# Reading a minibinder interface on a DUF1036 protein

The target is a DUF1036 domain-containing protein from Actinomycetota, possibly just one domain of it. The site is a surface of beta strands and adjoining loops, with exposed aromatic and leucine side chains among several charged ones. The binder is a 67-residue minibinder with three helices and a C-terminal tail.

Target sequence: MAVYVRNDGNARIYFALAYHYPNCPDGENWAKKGWWQIPPGGTVTVRGGASNGARYFWYGETDTGLQWAGDLFTWLPTTVFDWCWPTSSSNASLRGMRRLDVPWSSVNHTLVLR

Starting binder sequence: MPRYARAHDRILRATEELLGREGPYPSNAGLRELFRQFDAIIAALTDAEKAELKRLILERRNPALHD

Structure prediction before any mutation:
Amino acid sequence: MAVYVRNDGNARIYFALAYHYPNCPDGENWAKKGWWQIPPGGTVTVRGGASNGARYFWYGETDTGLQWAGDLFTWLPTTVFDWCWPTSSSNASLRGMRRLDVPWSSVNHTLVLR
Amino acid sequence: MPRYARAHDRILRATEELLGREGPYPSNAGLRELFRQFDAIIAALTDAEKAELKRLILERRNPALHD
């Protein structure tokens, strides 16, 4: 089982995901990772394994200025990253992540962005 | 009140104003403007002030992460 993200739009999507990660070194138990790049019509896998019955936070943007965001603020860099939640860098921007709940009933879950 | 603390307040107020105007699911245009405001507020700070703002934001416990 897995969580997928599908790009039904016409621009490349840069996608970031936050997920529960026990014992991340800074003590927050959450990690954030990006950037998955999803071409128009493409799909990527952002979580594998036992991915259902869990909450995630996510953020997406396109090179054309479209954004999918929420009110859970975090620092996101301009480069690829794989961080514990509190991590930042000198060139990070403040962005808001959106909650995603994947129910226990899901075998696979696809988040569709357009 | 230090500039970094005022910047944090402005960030929170801008967020609250957007949510009050557009509800819990703001438009893409609303979100783009919000993040432009964030970037402008942060760009006006010195490197030392940005570091203090980053610490303030990162040290805040978020209940949504710990539920």

All structures and binding outcomes here are computed, not measured. Each design is made from the running best, initially the starting binder, and its edits carry forward only if it ranks higher.

## Helix 2 and its partners in helix 3 and the tail

Changing isoleucine 42 to tyrosine and leucine 65 to methionine seems not to matter for predicted binding. Tyr42, on helix 2, rests against target Trp75 as isoleucine does. In the tail, Met65 keeps leucine's contacts with target Trp30, Phe57, Leu72 and Trp85 but loses a backbone hydrogen bond to target Arg55, while binder Tyr25 picks up target Arg98. Preserved nonpolar packing plausibly explains the tie.

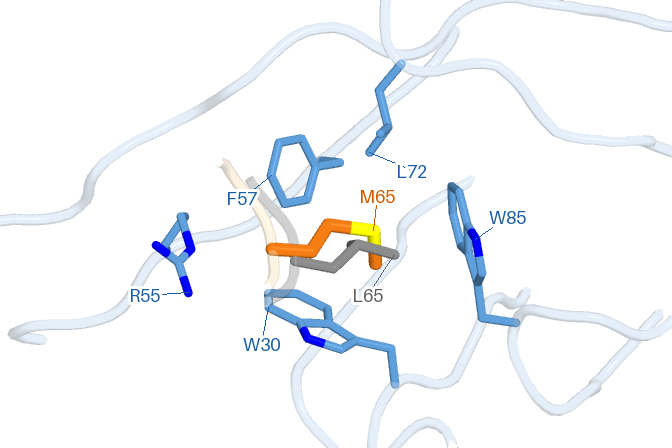
Leucine 65 to methionine, with the old side chain in gray, the new one in orange, and target Trp30, Arg55, Phe57, Leu72 and Trp85 in blue. Each close-up shows one of several predicted models, with close polar atoms joined by dashes; the discussion ignores those that don't recur across predictions.

The form with phenylalanine 35 to tyrosine and phenylalanine 38 to tryptophan is predicted to grip the target less tightly. Both original rings project from helix 2, Phe35 onto target Gln67, Ala69, Arg95 and Gly96, and Phe38 onto target Phe73 and Leu94. Larger rings may crowd these strands, but the variant cannot be placed reliably, so neither edit can be singled out.

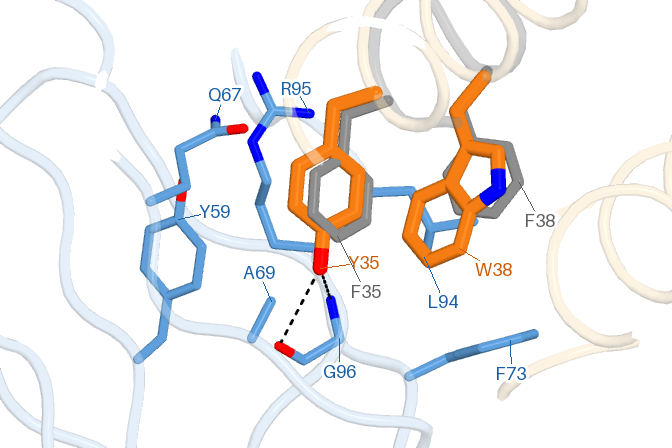
Phenylalanine 35 to tyrosine and phenylalanine 38 to tryptophan, with target Gln67, Ala69, Phe73, Leu94 and Arg95.

Pairing phenylalanine 35 to tryptophan with aspartate 67 to glutamine likely disfavors complex formation in the model. The indole has to fit where a smaller phenyl ring lies, and the binder's last residue, whose backbone bonds to target Arg55, loses its side-chain charge. Either could hurt, and the new geometry is too uncertain to tell.

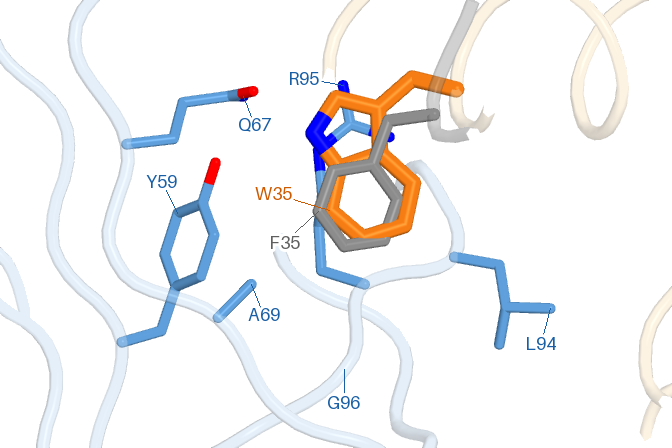
Phenylalanine 35 to tryptophan, near target Tyr59, Gln67, Ala69 and Arg95.

Between the running best and the variant with aspartate 39 to lysine and leucine 65 to valine, the better predicted binder is the running best, by far. Binder Asp39 forms a salt bridge with target Arg95, so lysine would put like charges together. Valine is also shorter than leucine and may fall short of the aromatic cluster around target Trp30. Both are inferences, since no dependable bound structure emerges.

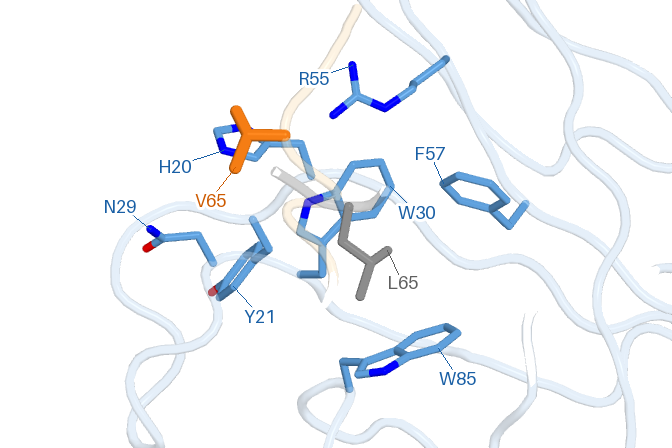
Leucine 65 to valine, laid onto the earlier design's pose beside target Trp30, Arg55, Phe57 and Trp85.

With phenylalanine 38 to lysine and lysine 54 to serine, the binder's predicted hold loosens sharply. Its placement is unclear, but Lys38 would bring a charge onto the oily patch of target Phe73 and Leu94. On helix 3, serine probably cannot match Lys54, which lies along target Trp75 and hydrogen-bonds to the backbone of target Ser89.

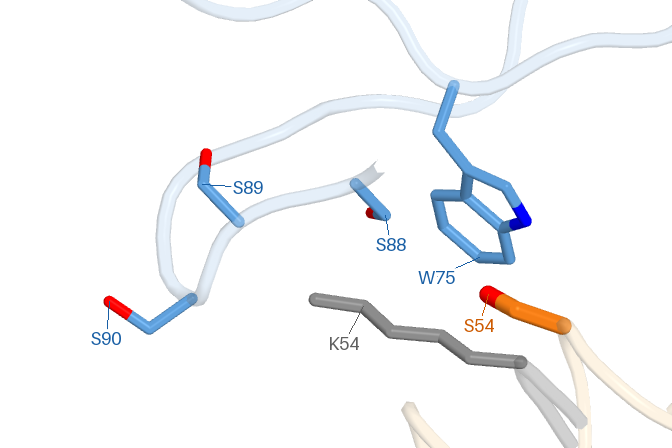
Lysine 54 to serine, laid onto the earlier design's pose near target Trp75, Ser88 and Ser89.

## The end of helix 3 and the start of helix 2

Introducing leucine 58 to glutamine and asparagine 62 to arginine raises predicted affinity, and this becomes the running best. Gln58 still touches target Pro86 and adds a hydrogen bond to its backbone, which leucine's side chain cannot make. Arg62 only grazes target Leu72 and Trp85, where Asn62 sat against Leu72. The tail also rearranges: binder Pro63 settles onto target Trp30, Phe57 and Trp85, while binder Ala64 and Leu65 lose backbone bonds. The gain could come from either change.

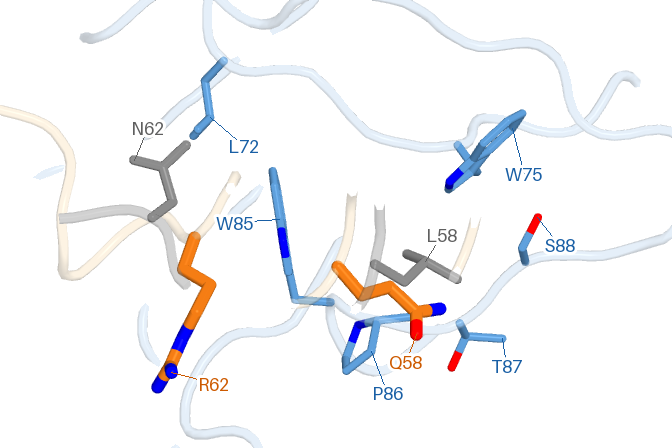
Leucine 58 to glutamine and asparagine 62 to arginine, with target Leu72, Trp85 and Pro86.

Changing asparagine 28 to methionine and isoleucine 57 to phenylalanine seems to hurt computed binding. Met28, on helix 2, spreads over target Leu66, Gln67 and Trp68 but gives up asparagine's hydrogen bond to the Gln67 backbone. Binder Phe57 adds target Phe73 to the existing contacts with target Trp75 and Leu94. The extra packing apparently fails to pay for the lost bond or the added bulk.

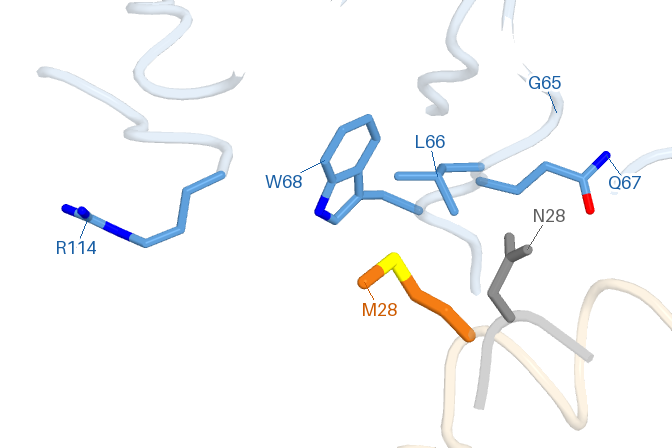
Asparagine 28 to methionine, alongside target Leu66, Gln67 and Trp68.

The form with arginine 62 to tyrosine and proline 63 to methionine is expected to grip far less tightly. Pro63 nestles among target Trp30, Phe57, Leu72 and Trp85, whereas Met63 merely brushes target Asp71. Tyr62 finds no lasting partner, and binder Asn28 loses its bond to target Gln67. Since Arg62 made little contact, the likelier loss is proline, whose ring both stiffens the backbone and stacks well on aromatics.

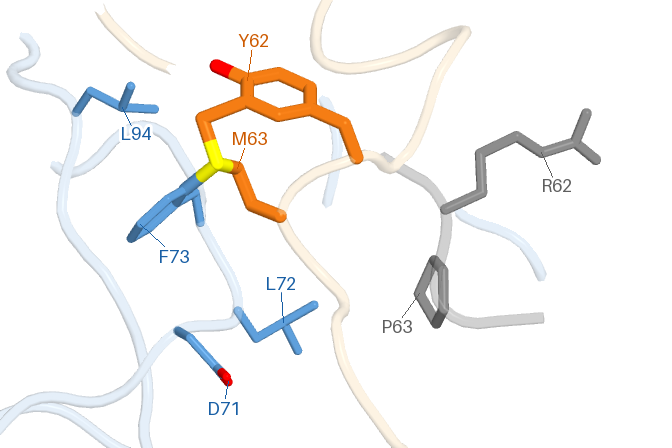
Proline 63 to methionine and arginine 62 to tyrosine, with the old binder laid onto the new pose near target Asp71, Leu72 and Phe73.

Combining leucine 31 to isoleucine with glutamine 58 to isoleucine is predicted to disfavor complex formation. Ile31, on helix 2, keeps target Ala69 and adds target Gln67. Ile58 touches target Pro86 without hydrogen-bonding to it. Binder Pro63 also leaves the aromatic cluster, partly replaced by binder Leu65, so a polar residue at position 58 may help seat the tail.

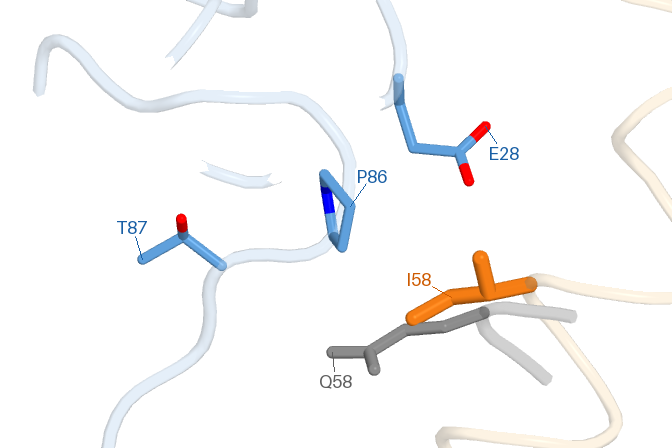
Glutamine 58 to isoleucine, next to target Glu28, Pro86 and Thr87.

Of the running best and the arginine 61 to asparagine variant, the better predicted binder is the variant, by a wide margin, so the edit carries forward. Just past helix 3, Arg61 leans on target Phe73. Asn61 instead hydrogen-bonds to that residue's backbone and touches target Leu72. Meanwhile binder Lys54 drops a bond to target Ser88 and takes over from binder Gln58 at the target's Pro86 backbone. This lone edit earns the credit, probably because a short amide can fasten onto a strand's backbone with little flexibility to lose.

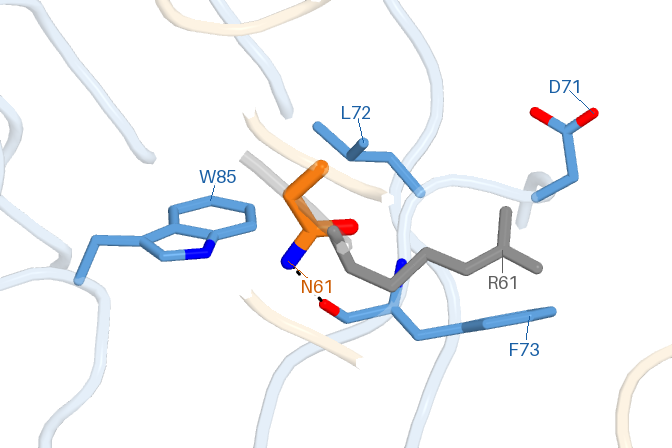
Arginine 61 to asparagine, with target Asp71, Leu72, Phe73 and Trp85.

## Helix 1 and the rim of the interface

With leucine 19 to phenylalanine and asparagine 28 to serine, the modelled hold tightens, and both edits join the running best. On helix 1, Leu19 hardly reaches target Asp71, while Phe19 lies against the target loop at Gly70 and Asp71. Glycine leaves backbone exposed, which suits a flat ring. Ser28 preserves asparagine's contacts, and binder Leu31 and Arg32 engage the neighboring strand more fully. Phe19 shows the clearer change, though the edits are not separated.

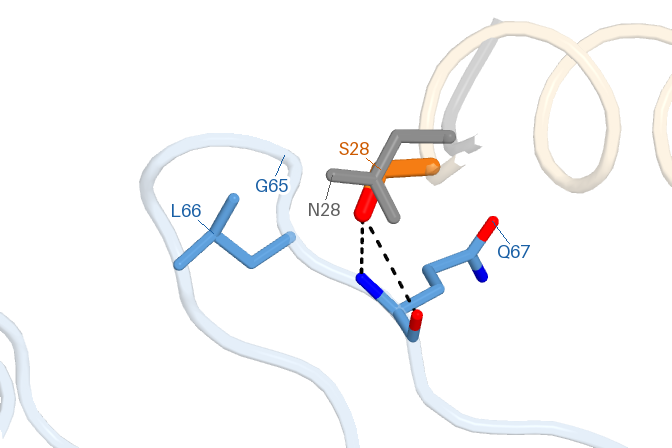
Asparagine 28 to serine, beside target Gly65, Leu66 and Gln67.

Introducing lysine 54 to valine leaves predicted affinity about the same, so lysine stays. Valine loses the packing and hydrogen bond at target Ser88 but still meets target Trp75, suggesting that the polar contact is dispensable.

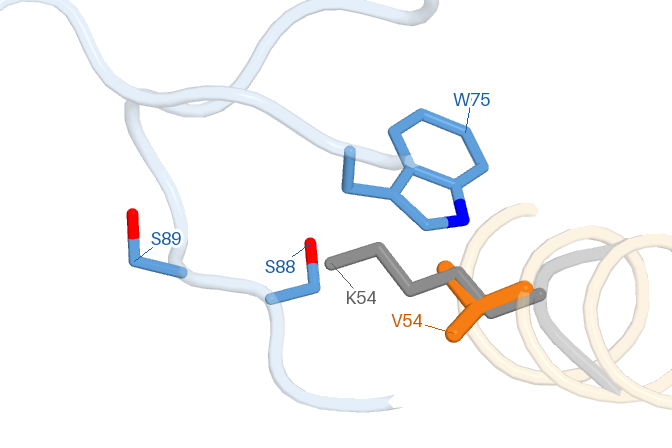
Lysine 54 to valine, near target Trp75, Ser88 and Ser89.

Changing tyrosine 25 to asparagine and phenylalanine 35 to tyrosine seems not to matter for modelled binding. Asn25, in the loop after helix 1, stays against target Arg98 and adds a hydrogen bond. Tyr35 keeps the ring's packing and bonds to the backbone of target Gly96. These bonds may only repay the cost of shedding water. Tyrosine's acceptance here casts suspicion on binder Trp38 in the earlier pair, although the background differs.

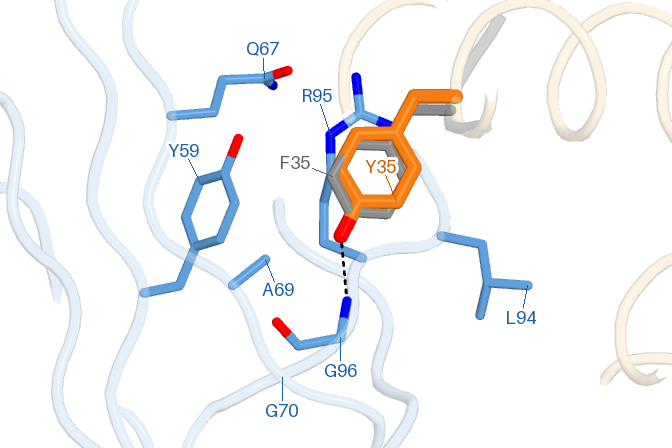
Phenylalanine 35 to tyrosine, among target Gln67, Ala69, Arg95 and Gly96.

The form with arginine 32 to asparagine and leucine 65 to tyrosine is predicted to grip much less tightly. Arg32, on helix 2, both packs against and hydrogen-bonds to target Gly65 and Gln67, while binder Leu65 now sits on target His20 and Trp30. Asparagine may be too short or tyrosine too large, but without a trustworthy complex the cause stays open.

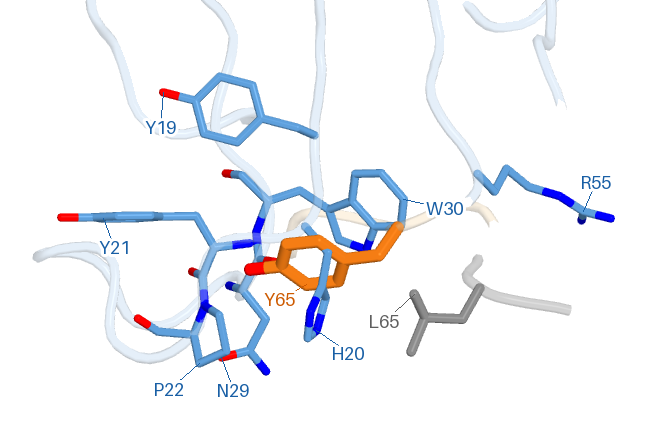
Leucine 65 to tyrosine, laid onto the earlier design's pose near target His20, Trp30 and Arg55.

Phenylalanine 19 to asparagine likely disfavors complex formation, and the computed loss is large. Asn19 makes no stable contact where the ring covered target Gly70 and Asp71, and the binder shifts. Binder Tyr25 and Ser28 lose their partners, and new backbone bonds from binder Gly23 and Pro24 to target Arg98 and Trp68 do not compensate. A large nonpolar residue here appears to keep the binder in register.

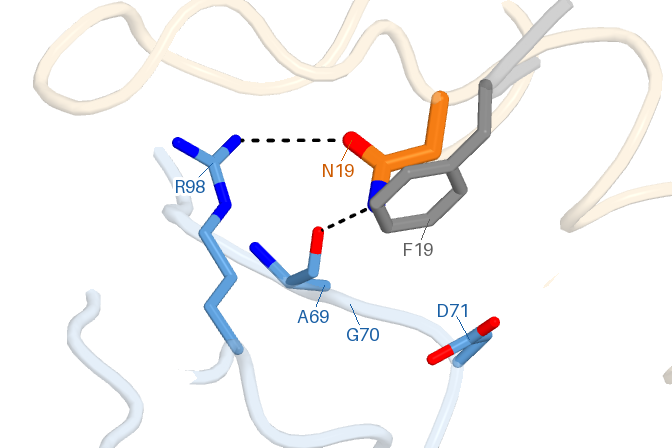
Phenylalanine 19 to asparagine, with the old binder laid onto the new pose beside target Ala69, Gly70, Asp71 and Arg98.

## The tail and its charged neighbors

Of the running best and the histidine 66 to glycine variant, neither is the better predicted binder. His66 only skims target Arg55, whereas Gly66 bonds to it through the backbone. Binder Lys54 trades target Trp75 and Ser88 for Pro86, and binder Arg60 gains target Asp71 and Phe73. The histidine side chain seems to contribute little.

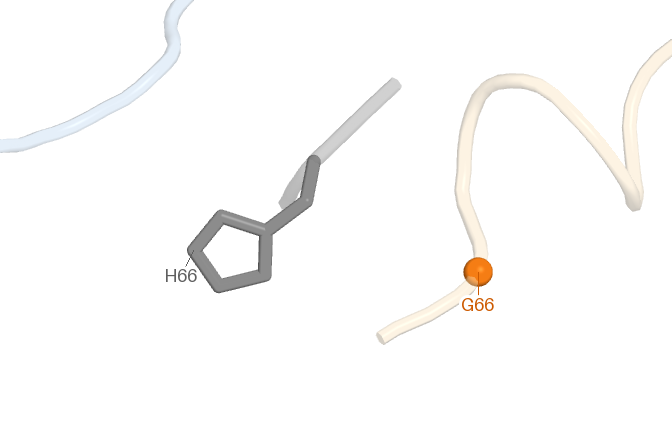
Histidine 66 to glycine, with the old binder laid onto the new pose and no target residue close enough to draw.

With tyrosine 25 to asparagine and glutamine 58 to arginine, the predicted hold is essentially unchanged. Asn25 again bonds to target Arg98. Gln58 by now hydrogen-bonds to target Glu28, and arginine turns that into a salt bridge while staying on target Pro86. Either long polar side chain appears to serve.

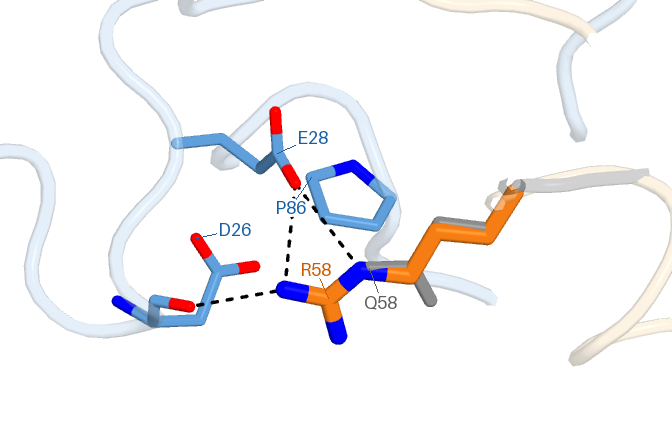
Glutamine 58 to arginine, near target Asp26, Glu28 and Pro86.

Introducing lysine 54 to leucine and aspartate 67 to tryptophan greatly lowers expected affinity, leaving no well-defined complex. In the running best, Asp67 forms salt bridges with target Arg55 and Arg99, which a bulky neutral side chain cannot make. Because valine is tolerated at position 54, the tryptophan is the stronger suspect, though leucine is not tested alone.

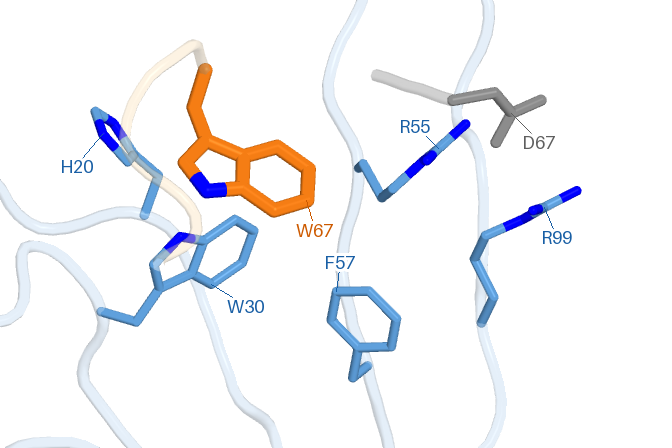
Aspartate 67 to tryptophan, laid onto the earlier design's pose with target Trp30, Arg55, Phe57 and Arg99.

Changing arginine 62 to aspartate and leucine 65 to lysine seems to make no difference to predicted binding. Arg62's salt bridge with target Glu28 and Leu65's packing on target His20 and Trp30 give way to glancing contacts. Binder Pro63 also loses its backbone bond to target Trp30, and binder Asp67 its bridge to target Arg55. The backbones of binder Pro63, Ala64 and His66 bond to that arginine instead, which may offset the losses.

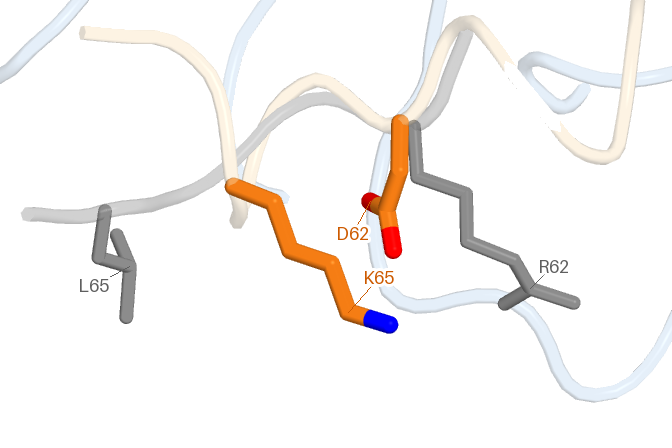
Leucine 65 to lysine and arginine 62 to aspartate, with the old binder laid onto the new pose and no target residue near enough to draw.

## The whole interface

The best design overall carries leucine 19 to phenylalanine, asparagine 28 to serine, leucine 58 to glutamine, arginine 61 to asparagine and asparagine 62 to arginine. It is predicted to bind far better than the start, with a confidently modelled interface.

Final binder sequence: MPRYARAHDRILRATEELFGREGPYPSSAGLRELFRQFDAIIAALTDAEKAELKRLIQERNRPALHD

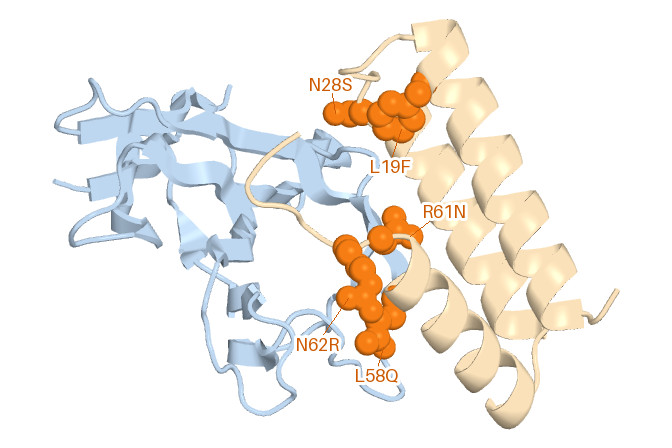
The final complex, with the target in pale blue, the binder in pale orange and the side chains that differ from the start as orange spheres.

The predictions favor a nonpolar center, with binder Ile11, Phe38, Ile42 and Ile57 covering the patch of target Phe73, Trp75 and Leu94. They also favor phenylalanine or tyrosine at binder position 35 and proline at 63, against the target's aromatic cluster. The clearest single-edit evidence supports asparagine at 61, bonding to the backbone of target Phe73, and a large nonpolar residue such as phenylalanine at 19.

Around that center, the favored binder has a small hydrogen-bonding residue at 28, arginine at 32, a long polar residue at 58, and aspartates at 39 and 67 facing target arginines, although these preferences rest on paired edits. Binder positions 25, 54, 62, 65 and 66 accept some substitutions. The predictions argue against tryptophan at 35 or 38, charge on the nonpolar patch, removing those aspartates, and trading hydrogen bonds to the target's backbone for greasier side chains.